# Reading a Helical Site: Notes on a Minibinder for a DUF1652 Protein

## The site and the starting binder

The target is a DUF1652 domain-containing protein from Pseudomonadaceae, and its site poses a mixed chemical problem. Nonpolar and aromatic residues (L4, A12, A15, Y16, L60, F61, I64) lie close to polar or charged ones (H57, E68, D80). A binder must cover the greasy part without leaving the polar groups unanswered. Nearby loops add R84, P85, M87 and F89.

Target sequence: MKSLRLPEAFNAIRAYFSPLHFYAAMDSPSTITVTIRDEAGVSCTLDGIPCATSLSHAELFQLIRTVEVHLEAANPGLMDQLARPRMQFDGKKLS

The starting binder is a 65-residue minibinder that meets the target mostly through its helix 2.

Starting binder: SEEPISFLRYIIELARSGASARTIRRYYRYYKVMKAFWGAVTPEEEAEEEELEEELEELLEELEA

Computed backbone of the complex, before any changes:
């Protein structure tokens, strides 16, 4: 399948972490700085996350997993908001 | 595209292998996001995805029971 350019990849990641706010910017030619923030202003910033400027789907999945692993280690409370029970994710009407 | 179906099957295998309902919900969330970016599917692929989603939802009910 086609690779995603970085803006498309960031849109996918932003959707994945919704309703948390996702921000990312290149901090080197091959890494990004990621910030995740909730509505209360609690945030976590992750530096030096490996990221190419064009990603296969497998690379995008790995990038999301990398961000999740780092976020879980740095601020488990933010990750708990994504894993909330079904009432926040009413079947196929999530978004 | 074949990747959404393959990923759903992987999630179903995880559920049958004893993964927690919480883990399965997170992977299913990933599937829904990535489905939008994997591209257009044929009606036959869409029907298969719907069947697999129904199977997965049944497994989630069993895991939560």
């Amino acid at each position: 399948m086609k690779s995603l350019r970085l803006p498309e990849a960031f849109n996918a990641i932003r959707a994945y972490f919704s309703p948390l706010h996702f921000y990312a910017a290149m901090d080197s030619p091959s890494t990004i700085t990621v910030t995740i923030r909730d509505e209360a202003g609690v945030s976590c910033t992750l530096d030096g996350i490996p990221c190419a400027t064009s990603l296969s789907h497998a690379e995008l999945f790995q990038l999301i997993r990398t961000v999740e692993v780092h976020l879980e280690a740095a601020n488990p409370g933010l990750m708990d908001q994504l894993a909330r029970p079904r009432m926040q994710f009413d079947g196929k009407k999530l978004s | 595209s074949e990747e959404p179906i393959s990923f759903l099957r992987y999630i179903i295998e995880l559920a049958r292998s004893g993964a927690s309902a919480r883990t399965i919900r997170r992977y299913y969330r990933y599937y829904k996001v990535m489905k939008a970016f994997w591209g257009a599917v044929t009606p036959e692929e869409e029907a298969e995805e719907e069947e697999l989603e129904e199977e997965l939802e049944e497994l989630l009910e069993e895991l939560e029971a």

In the starting model, binder F7 and Y30 rest on target F61, R29 and V33 meet Y16, M34 and W38 lie on H57, and F37 covers L4 and A12. Structures and outcomes here are all computed, and no measurement has confirmed the direction of any change. Each step tests swaps on the incumbent, the best design so far; try guessing each result before reading on.

## Helix 2 and its neighbors

Step 1 combines F7H, R22Y, Y27F and F37M. F7 packs against F61, R22 pairs with D80 and rests on A83, Y27 only grazes R65, and F37 covers L4 and A12. The set is computed to be unfavorable, so the incumbent stays. The variant has no reliably modelled placement, so its new contacts are unknown. One plausible cost is F7H, which sets a more polar ring against F61.

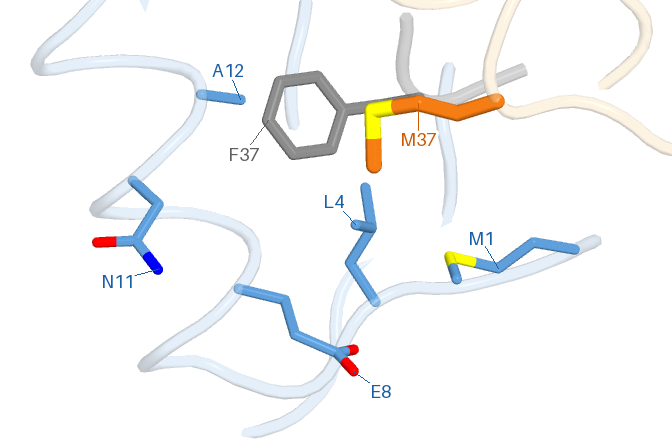
F37M beside target residues L4 and A12, with the old side chain in gray, the new one in orange and the target in blue. These views use one predicted model apiece and draw its polar contacts as dashes; the text follows the consensus of the predictions, so the two can differ.

Step 2 brings R29Y, F37Y, W38E and E57S. R29 hydrogen-bonds to the backbone of Y16 and S18, F37 packs on L4 and A12, W38 packs on H57 and hydrogen-bonds to it, and E57 touches nothing steadily. The calculation disfavors the change, and the incumbent is kept. Again the binding pose is uncertain, and four simultaneous swaps leave the cause open.

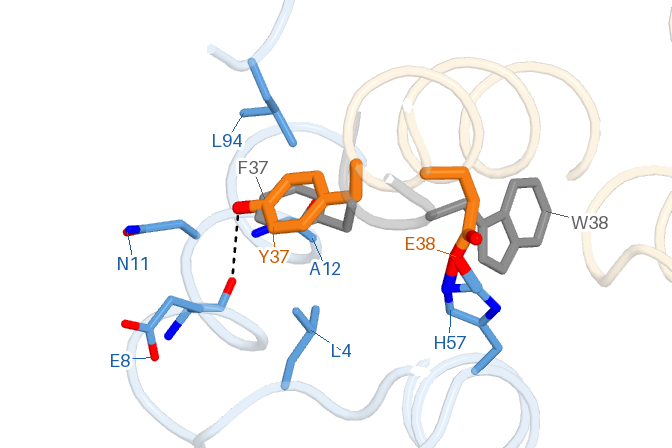
F37Y and W38E, drawn with target residues L4, A12 and H57.

Step 3 narrows to R22V and W38T, removing the side chains that meet D80 and A83 on one side and H57 on the other. This version ranks lower and is set aside. No dependable contacts can be read from its model. Losing the large aromatic surface of W38 may contribute, since threonine is small, but R22V changes at the same time.

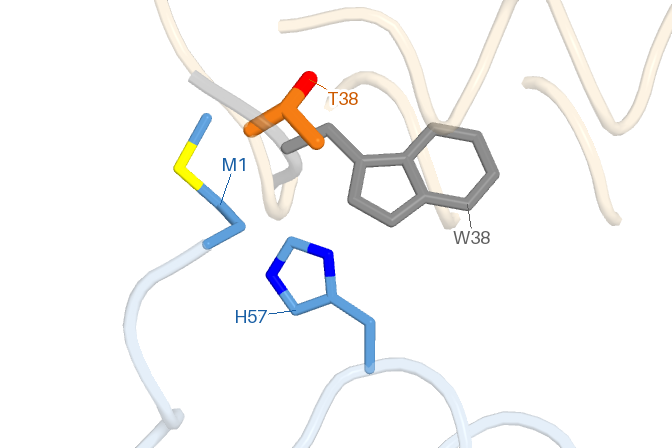
W38T near target residues M1 and H57, with the variant laid onto the earlier design's pose.

Step 4 tries S1E, Y27D and K32H. Of these positions, only Y27 comes near the target, with a slight touch on R65. The combination is predicted to diminish binding, and the incumbent holds. The model gives no trustworthy pose, and the old contacts do not explain the drop.

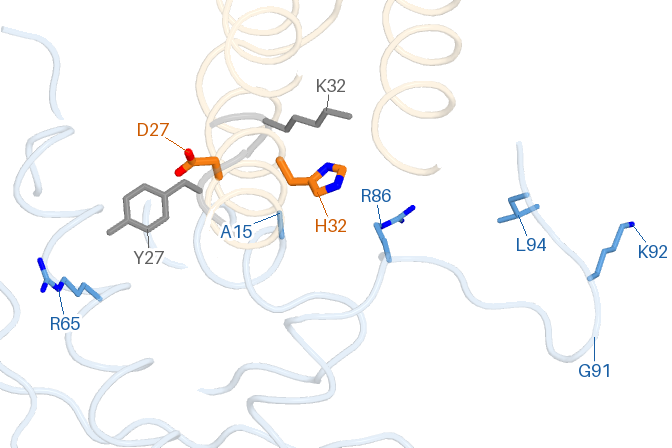
K32H and Y27D, with target residues A15 and R65 among those drawn.

## Helix 3 and the middle of helix 2

Step 5 joins S1R and Y27V to two helix 3 swaps, E53K and E57L. Neither glutamate has a steady contact beforehand. The result is computed to be about level, so nothing is carried forward. The binder adopts a different pose, in which L57 packs on F89 and K53 comes just within reach of it. A nonpolar leucine suits an aromatic neighbor, but that contact brings no clear overall gain.

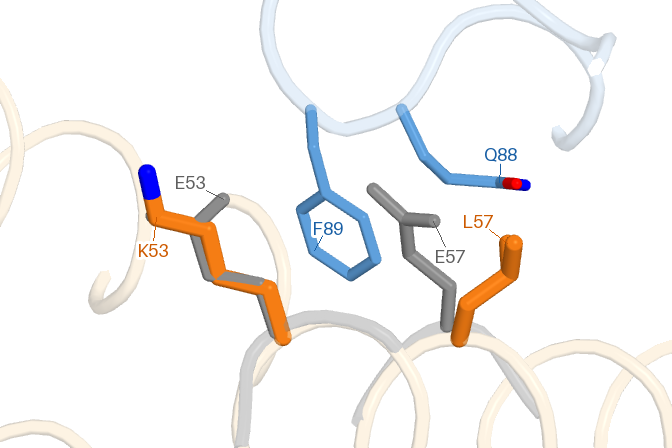
E57L and E53K near target residues Q88 and F89, with the old binder laid onto the new pose.

Step 6 makes R29I, M34V and E57D. R29 supplies hydrogen bonds to the backbone of Y16 and S18, M34 spans H57 and L60, and E57 is free of the target. The modelled interface neither improves nor deteriorates noticeably, and the incumbent remains. The pose shifts: I29 still packs on Y16 but loses the hydrogen bonds, while V34 keeps only H57. New packing by E3 on H57 and by W38 on K2 and L4 may offset those losses.

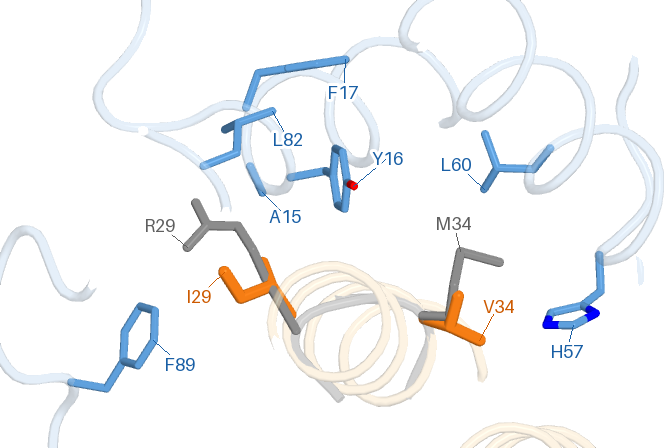
R29I and M34V, with target residues Y16, H57 and L60 among those drawn.

Step 7 applies E3D, R26S, R29Q and M34G. E3 brushes H57, R26 lightly touches Y16, E68, M79 and A83, R29 bonds to the backbone of Y16 and S18, and M34 packs on H57 and L60. The set ranks lower and is dropped. Its placement is unresolved. Glycine at 34 has no side chain to offer and can loosen a helix, a possible cost among several.

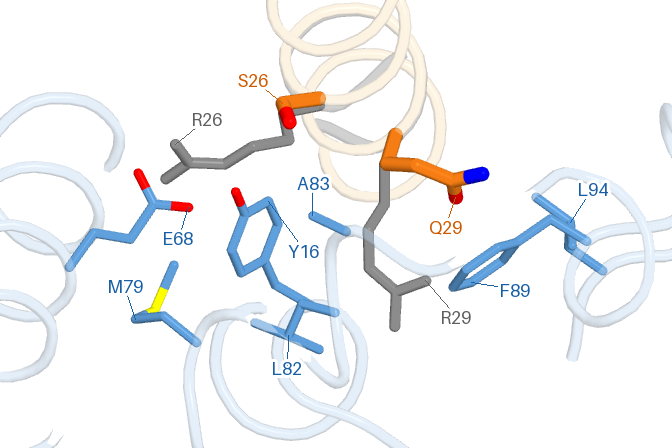
R26S and R29Q near target residues Y16, E68 and A83, with the variant laid onto the earlier design's pose.

Step 8 introduces R22K, R26F, V33F and W38L. R22 pairs with D80, R26 makes light contacts around Y16 and E68, V33 fits against A12, A15 and Y16, and W38 engages H57. The calculation finds this unfavorable, leaving the incumbent in place. The variant's pose cannot be trusted in detail. Phenylalanine at 33 may be too bulky beside the small alanines, though it is not tested alone.

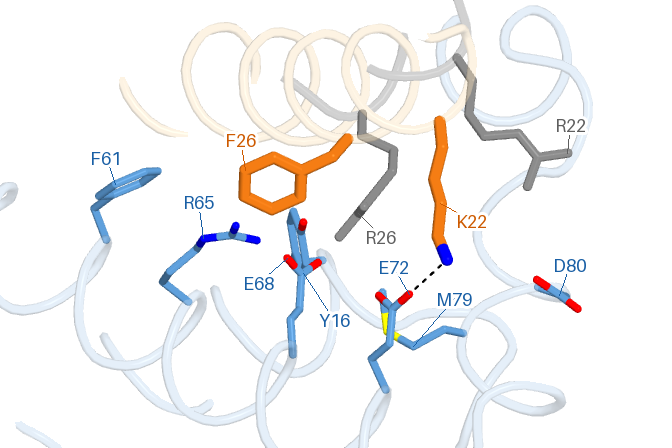
R26F and R22K, drawn with target residues Y16, E68 and D80.

Step 9 tests S1I, Y28F, M34A and F37Y. S1 and Y28 have no steady contacts, M34 packs on H57 and L60, and F37 on L4 and A12. The prediction is a near tie, so the incumbent is retained. In a shifted pose, A34 only skims H57, while Y37 keeps L4 and A12 and gains a hydrogen bond from its backbone to H57. That gain may balance the smaller residue at 34.

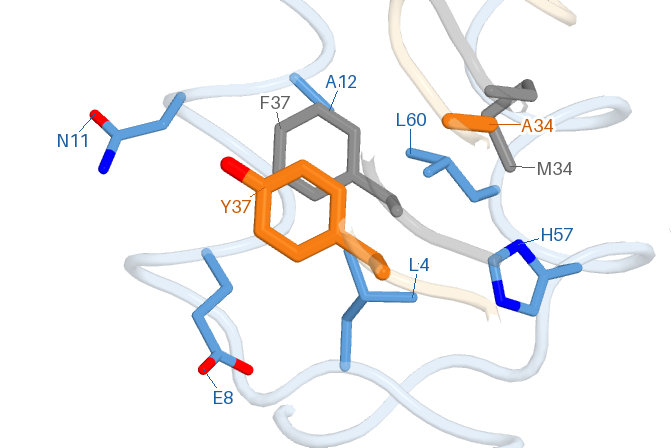
F37Y and M34A, with target residues L4, A12 and H57 among those drawn.

Step 10 groups S1I, R29F, K32Y and E57D. Only R29 has a steady target contact beforehand, on Y16 and the backbone of S18. The swaps are predicted to diminish binding and are not kept. No clear pose emerges. F29 cannot replace the hydrogen bonds of R29, but neither could I29 in step 6, so that loss alone does not explain the result.

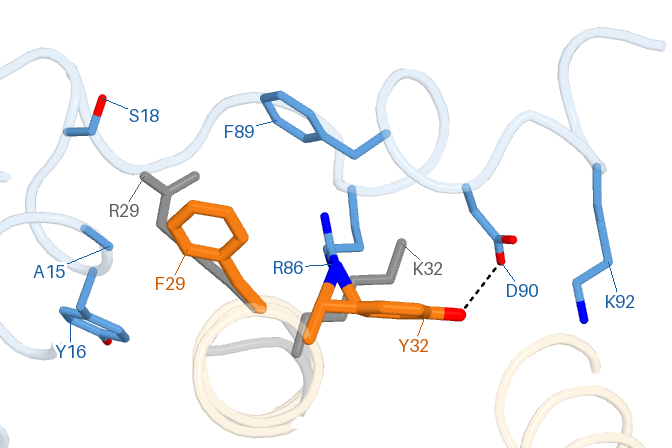
R29F and K32Y, with target residues A15, Y16 and S18 among those drawn.

## The H57 and F61 center

Step 11 combines Y10R, V33A and M34E. Y10 is off the target, V33 packs on A12, A15 and Y16, and M34 covers H57 and L60. The modelled interface improves greatly, and all three swaps enter the incumbent. E34 now hydrogen-bonds to H57 while packing on H57 and F61, A33 rests on Y16 and F61, and R29 forms a salt bridge with E68. A polar, acidic side chain plausibly suits H57 better than methionine does, though the smaller A33 arrives alongside it.

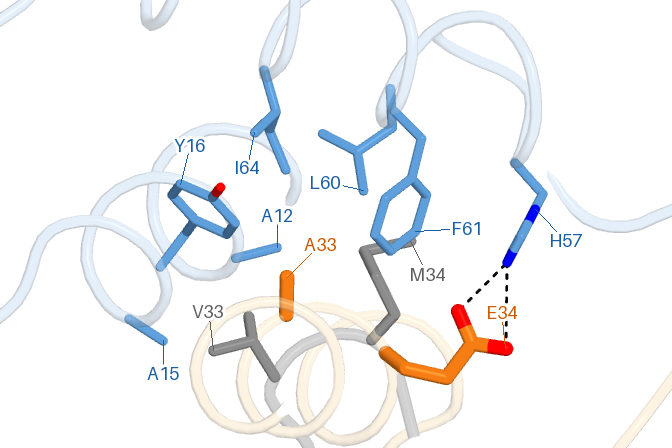
V33A and M34E near target residues A12, Y16, H57 and F61.

Step 12 adds Y27Q and Y30L. Y27 now has no steady contact, while Y30 packs on Y16 and F61. Together they are predicted to boost binding, and both are carried forward. L30 keeps the same two partners, R22 regains its salt bridge with D80, and R26 gains a hydrogen bond to Y16. A compact, fully nonpolar leucine may suit this spot, though Y27Q is not separated from it.

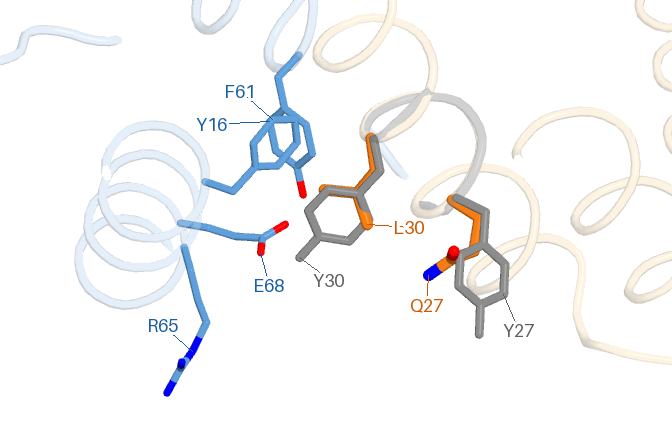
Y30L and Y27Q, drawn with target residues Y16, F61, R65 and E68.

Step 13 tries E34M, A36V, F37L and V41P. E34 bonds to H57, A36 packs on A12, V41 is free, and F37 has broad contacts with K2, L4, S56, H57 and L60, plus a backbone hydrogen bond to K2. This design ranks lower, so the incumbent stands. M34 still packs on H57 and F61 but loses the hydrogen bond, V36 adds N11, and L37 keeps just L4 and A12. The lost polar link to H57 is a reasonable suspect.

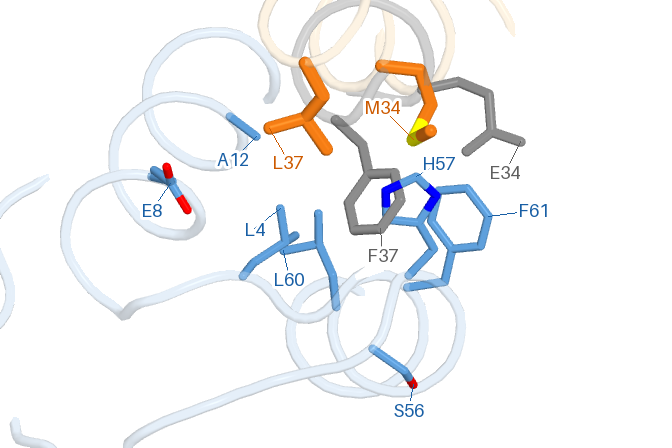
F37L and E34M, with target residues L4, A12, H57 and F61 among those drawn.

Step 14 makes R26E, A33F, E34M and A36V. R26 holds a salt bridge with E68 and a hydrogen bond to Y16, A33 packs on F61, E34 engages H57 and F61, and A36 meets A12. The set is strongly disfavored by the calculation and rejected. Its model gives no secure placement. R26E would set a negative charge near the negative E68, one likely penalty.

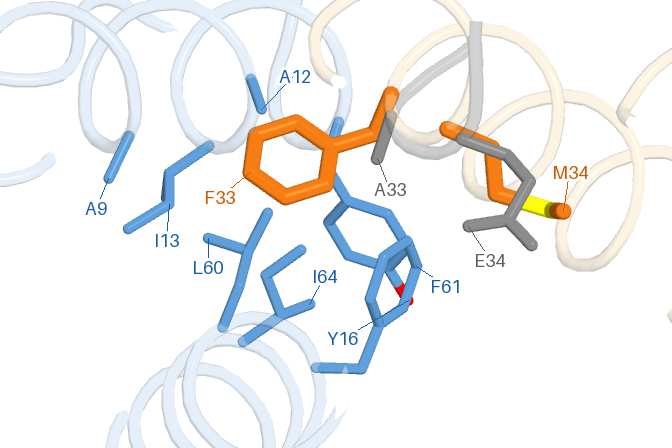
A33F and E34M near target residues A12, Y16 and F61, with the variant laid onto the earlier design's pose.

## The helix 2 flank and position 37

Step 15 applies S1T, R25Y and E61D. S1 packs on H57, R25 lightly touches L82, A83, R84 and P85, and E61 grazes K93. The change is computed to be unfavorable, and the incumbent survives. Y25 actually packs more firmly on R84 and P85, while T1 and D61 lose their contacts and R22 leaves A83. These contacts do not clearly explain the result.

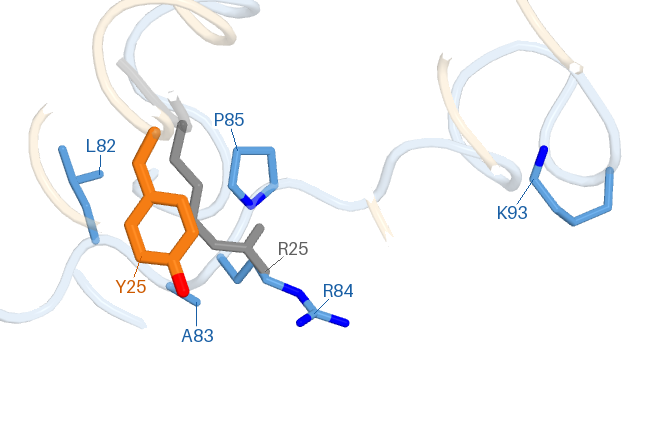
R25Y beside target residues L82, A83, R84 and P85.

Step 16 brings R10F, E13S, F37L and E46Q. Only F37 touches the target, through the broad set described in step 13. The modelled interface deteriorates, and none of the swaps is kept. L37 holds L4, A12 and L60 in a shifted pose; K32 gains a hydrogen bond to the backbone of S18, but R22 loses D80 and A83. The cause stays unresolved.

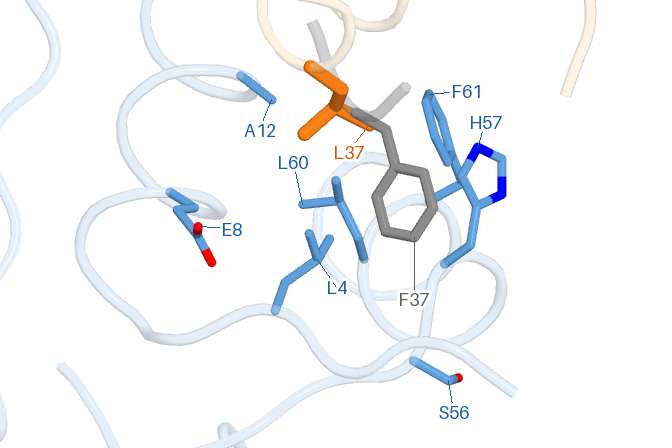
F37L, with target residues L4, A12, H57 and L60 among those drawn.

Step 17 combines R25N, A33V, E34D and F37A. R25 skirts the loop around R84, A33 packs on F61, E34 bonds to H57, and F37 spreads from K2 to L60. This version ranks far lower and is discarded. N25 gains hydrogen bonds to the backbone of L82 and R84, V33 reaches more residues, and D34 keeps its bond to H57, but A37 barely meets its neighbors. Losing so much nonpolar surface at 37 may outweigh the gains.

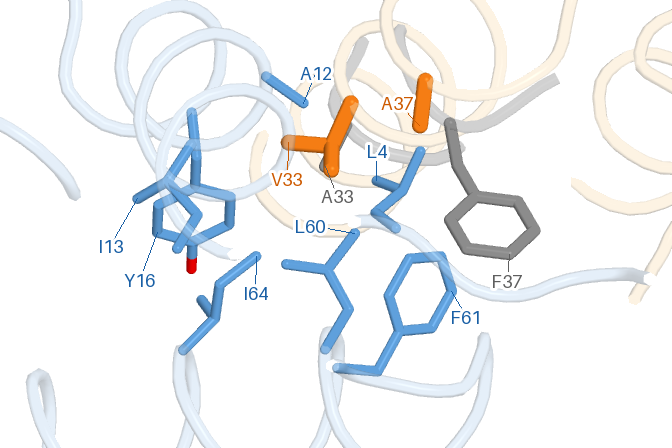
A33V and F37A, with target residues L4, A12, L60 and F61 among those drawn.

Step 18 tests K35R, F37I, E53Q and E58G. F37 is the only one of the four with target contacts, and they are the same broad ones. The combination is favored by the calculation and becomes the incumbent. I37 packs on L4, A12, L60 and F61, K32 hydrogen-bonds to the backbone of A15, and Y28 reaches M87, although R22 loses D80. Isoleucine still offers a good nonpolar surface, but why it fares better than leucine is not clear from the contacts.

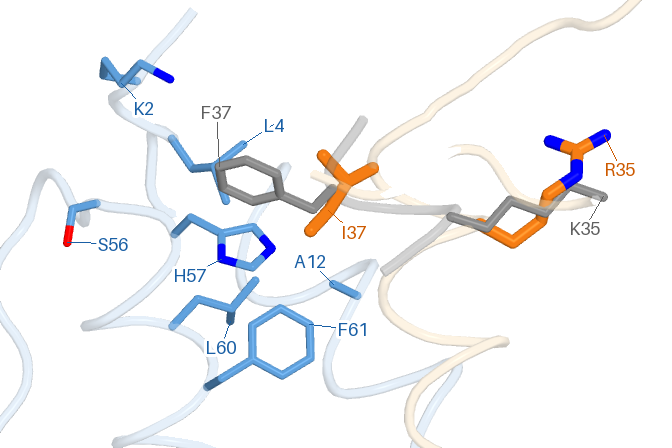
F37I and K35R, with target residues L4, A12, L60 and F61 among those drawn.

Step 19 pairs L30F with E34M. L30 packs on Y16 and F61, and E34 packs on H57 and F61 with a hydrogen bond to H57. Predicted binding falls sharply, so the incumbent is unchanged. F30 touches more residues, adding L60 and I64, but M34 loses the hydrogen bond and R29 its salt bridge with E68. More packing apparently does not repay the lost polar contacts.

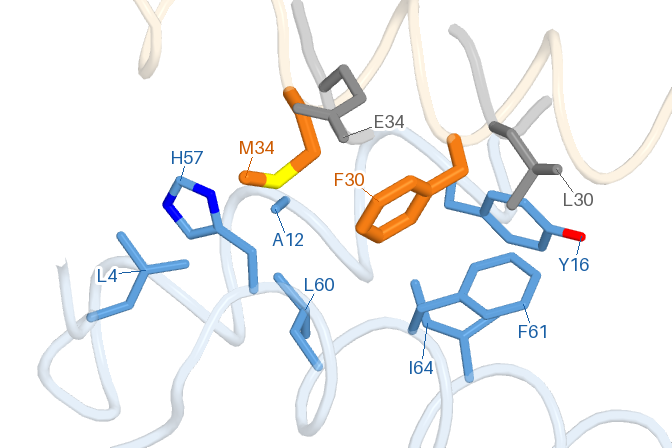
L30F and E34M, with target residues Y16, H57, L60 and F61 among those drawn.

## The finished interface

The overall best is the design from step 18, predicted to bind far better than the starting binder.

Final binder: SEEPISFLRRIIELARSGASARTIRRQYRLYKAERAIWGAVTPEEEAEEEELQEELEGLLEELEA

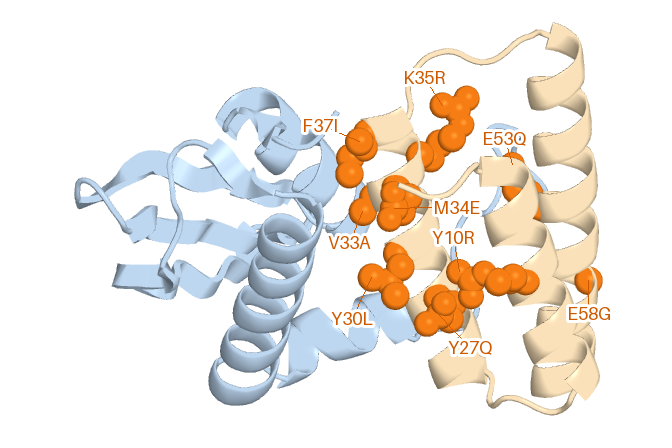
The whole final complex, with the target in pale blue, the binder in pale orange and the side chains that differ from the start as orange spheres.

## What this target wants from a binder

The predictions favor a helix that pairs compact nonpolar residues with well-placed charge. Position 34 carries the clearest lesson: glutamate answers H57, and every set that returns it to methionine ranks lower, though always with other swaps. Aspartate also appears only in a losing set, despite keeping the hydrogen bond.

Around it, small or moderate nonpolar side chains are favored. Alanine at 33 suits the surface near A12, Y16 and F61, while both sets with phenylalanine there lose. Leucine at 30 covers Y16 and F61, and isoleucine at 37 covers L4, A12, L60 and F61. Alanine at 37 looks too small, but the failures of leucine there warn against judging by size alone.

On the flank, the final model keeps arginine at 26 and 29 facing E68, and an acid at 26 is best avoided. Keeping W38 is prudent, since every set replacing it ranks lower. R25 is also worth keeping: tyrosine and asparagine gain contacts there, yet their sets lose. The R22 salt bridge with D80 seems dispensable, as the best design lacks it. Because swaps were tested in groups, these remain preferences of the model, best checked one position at a time.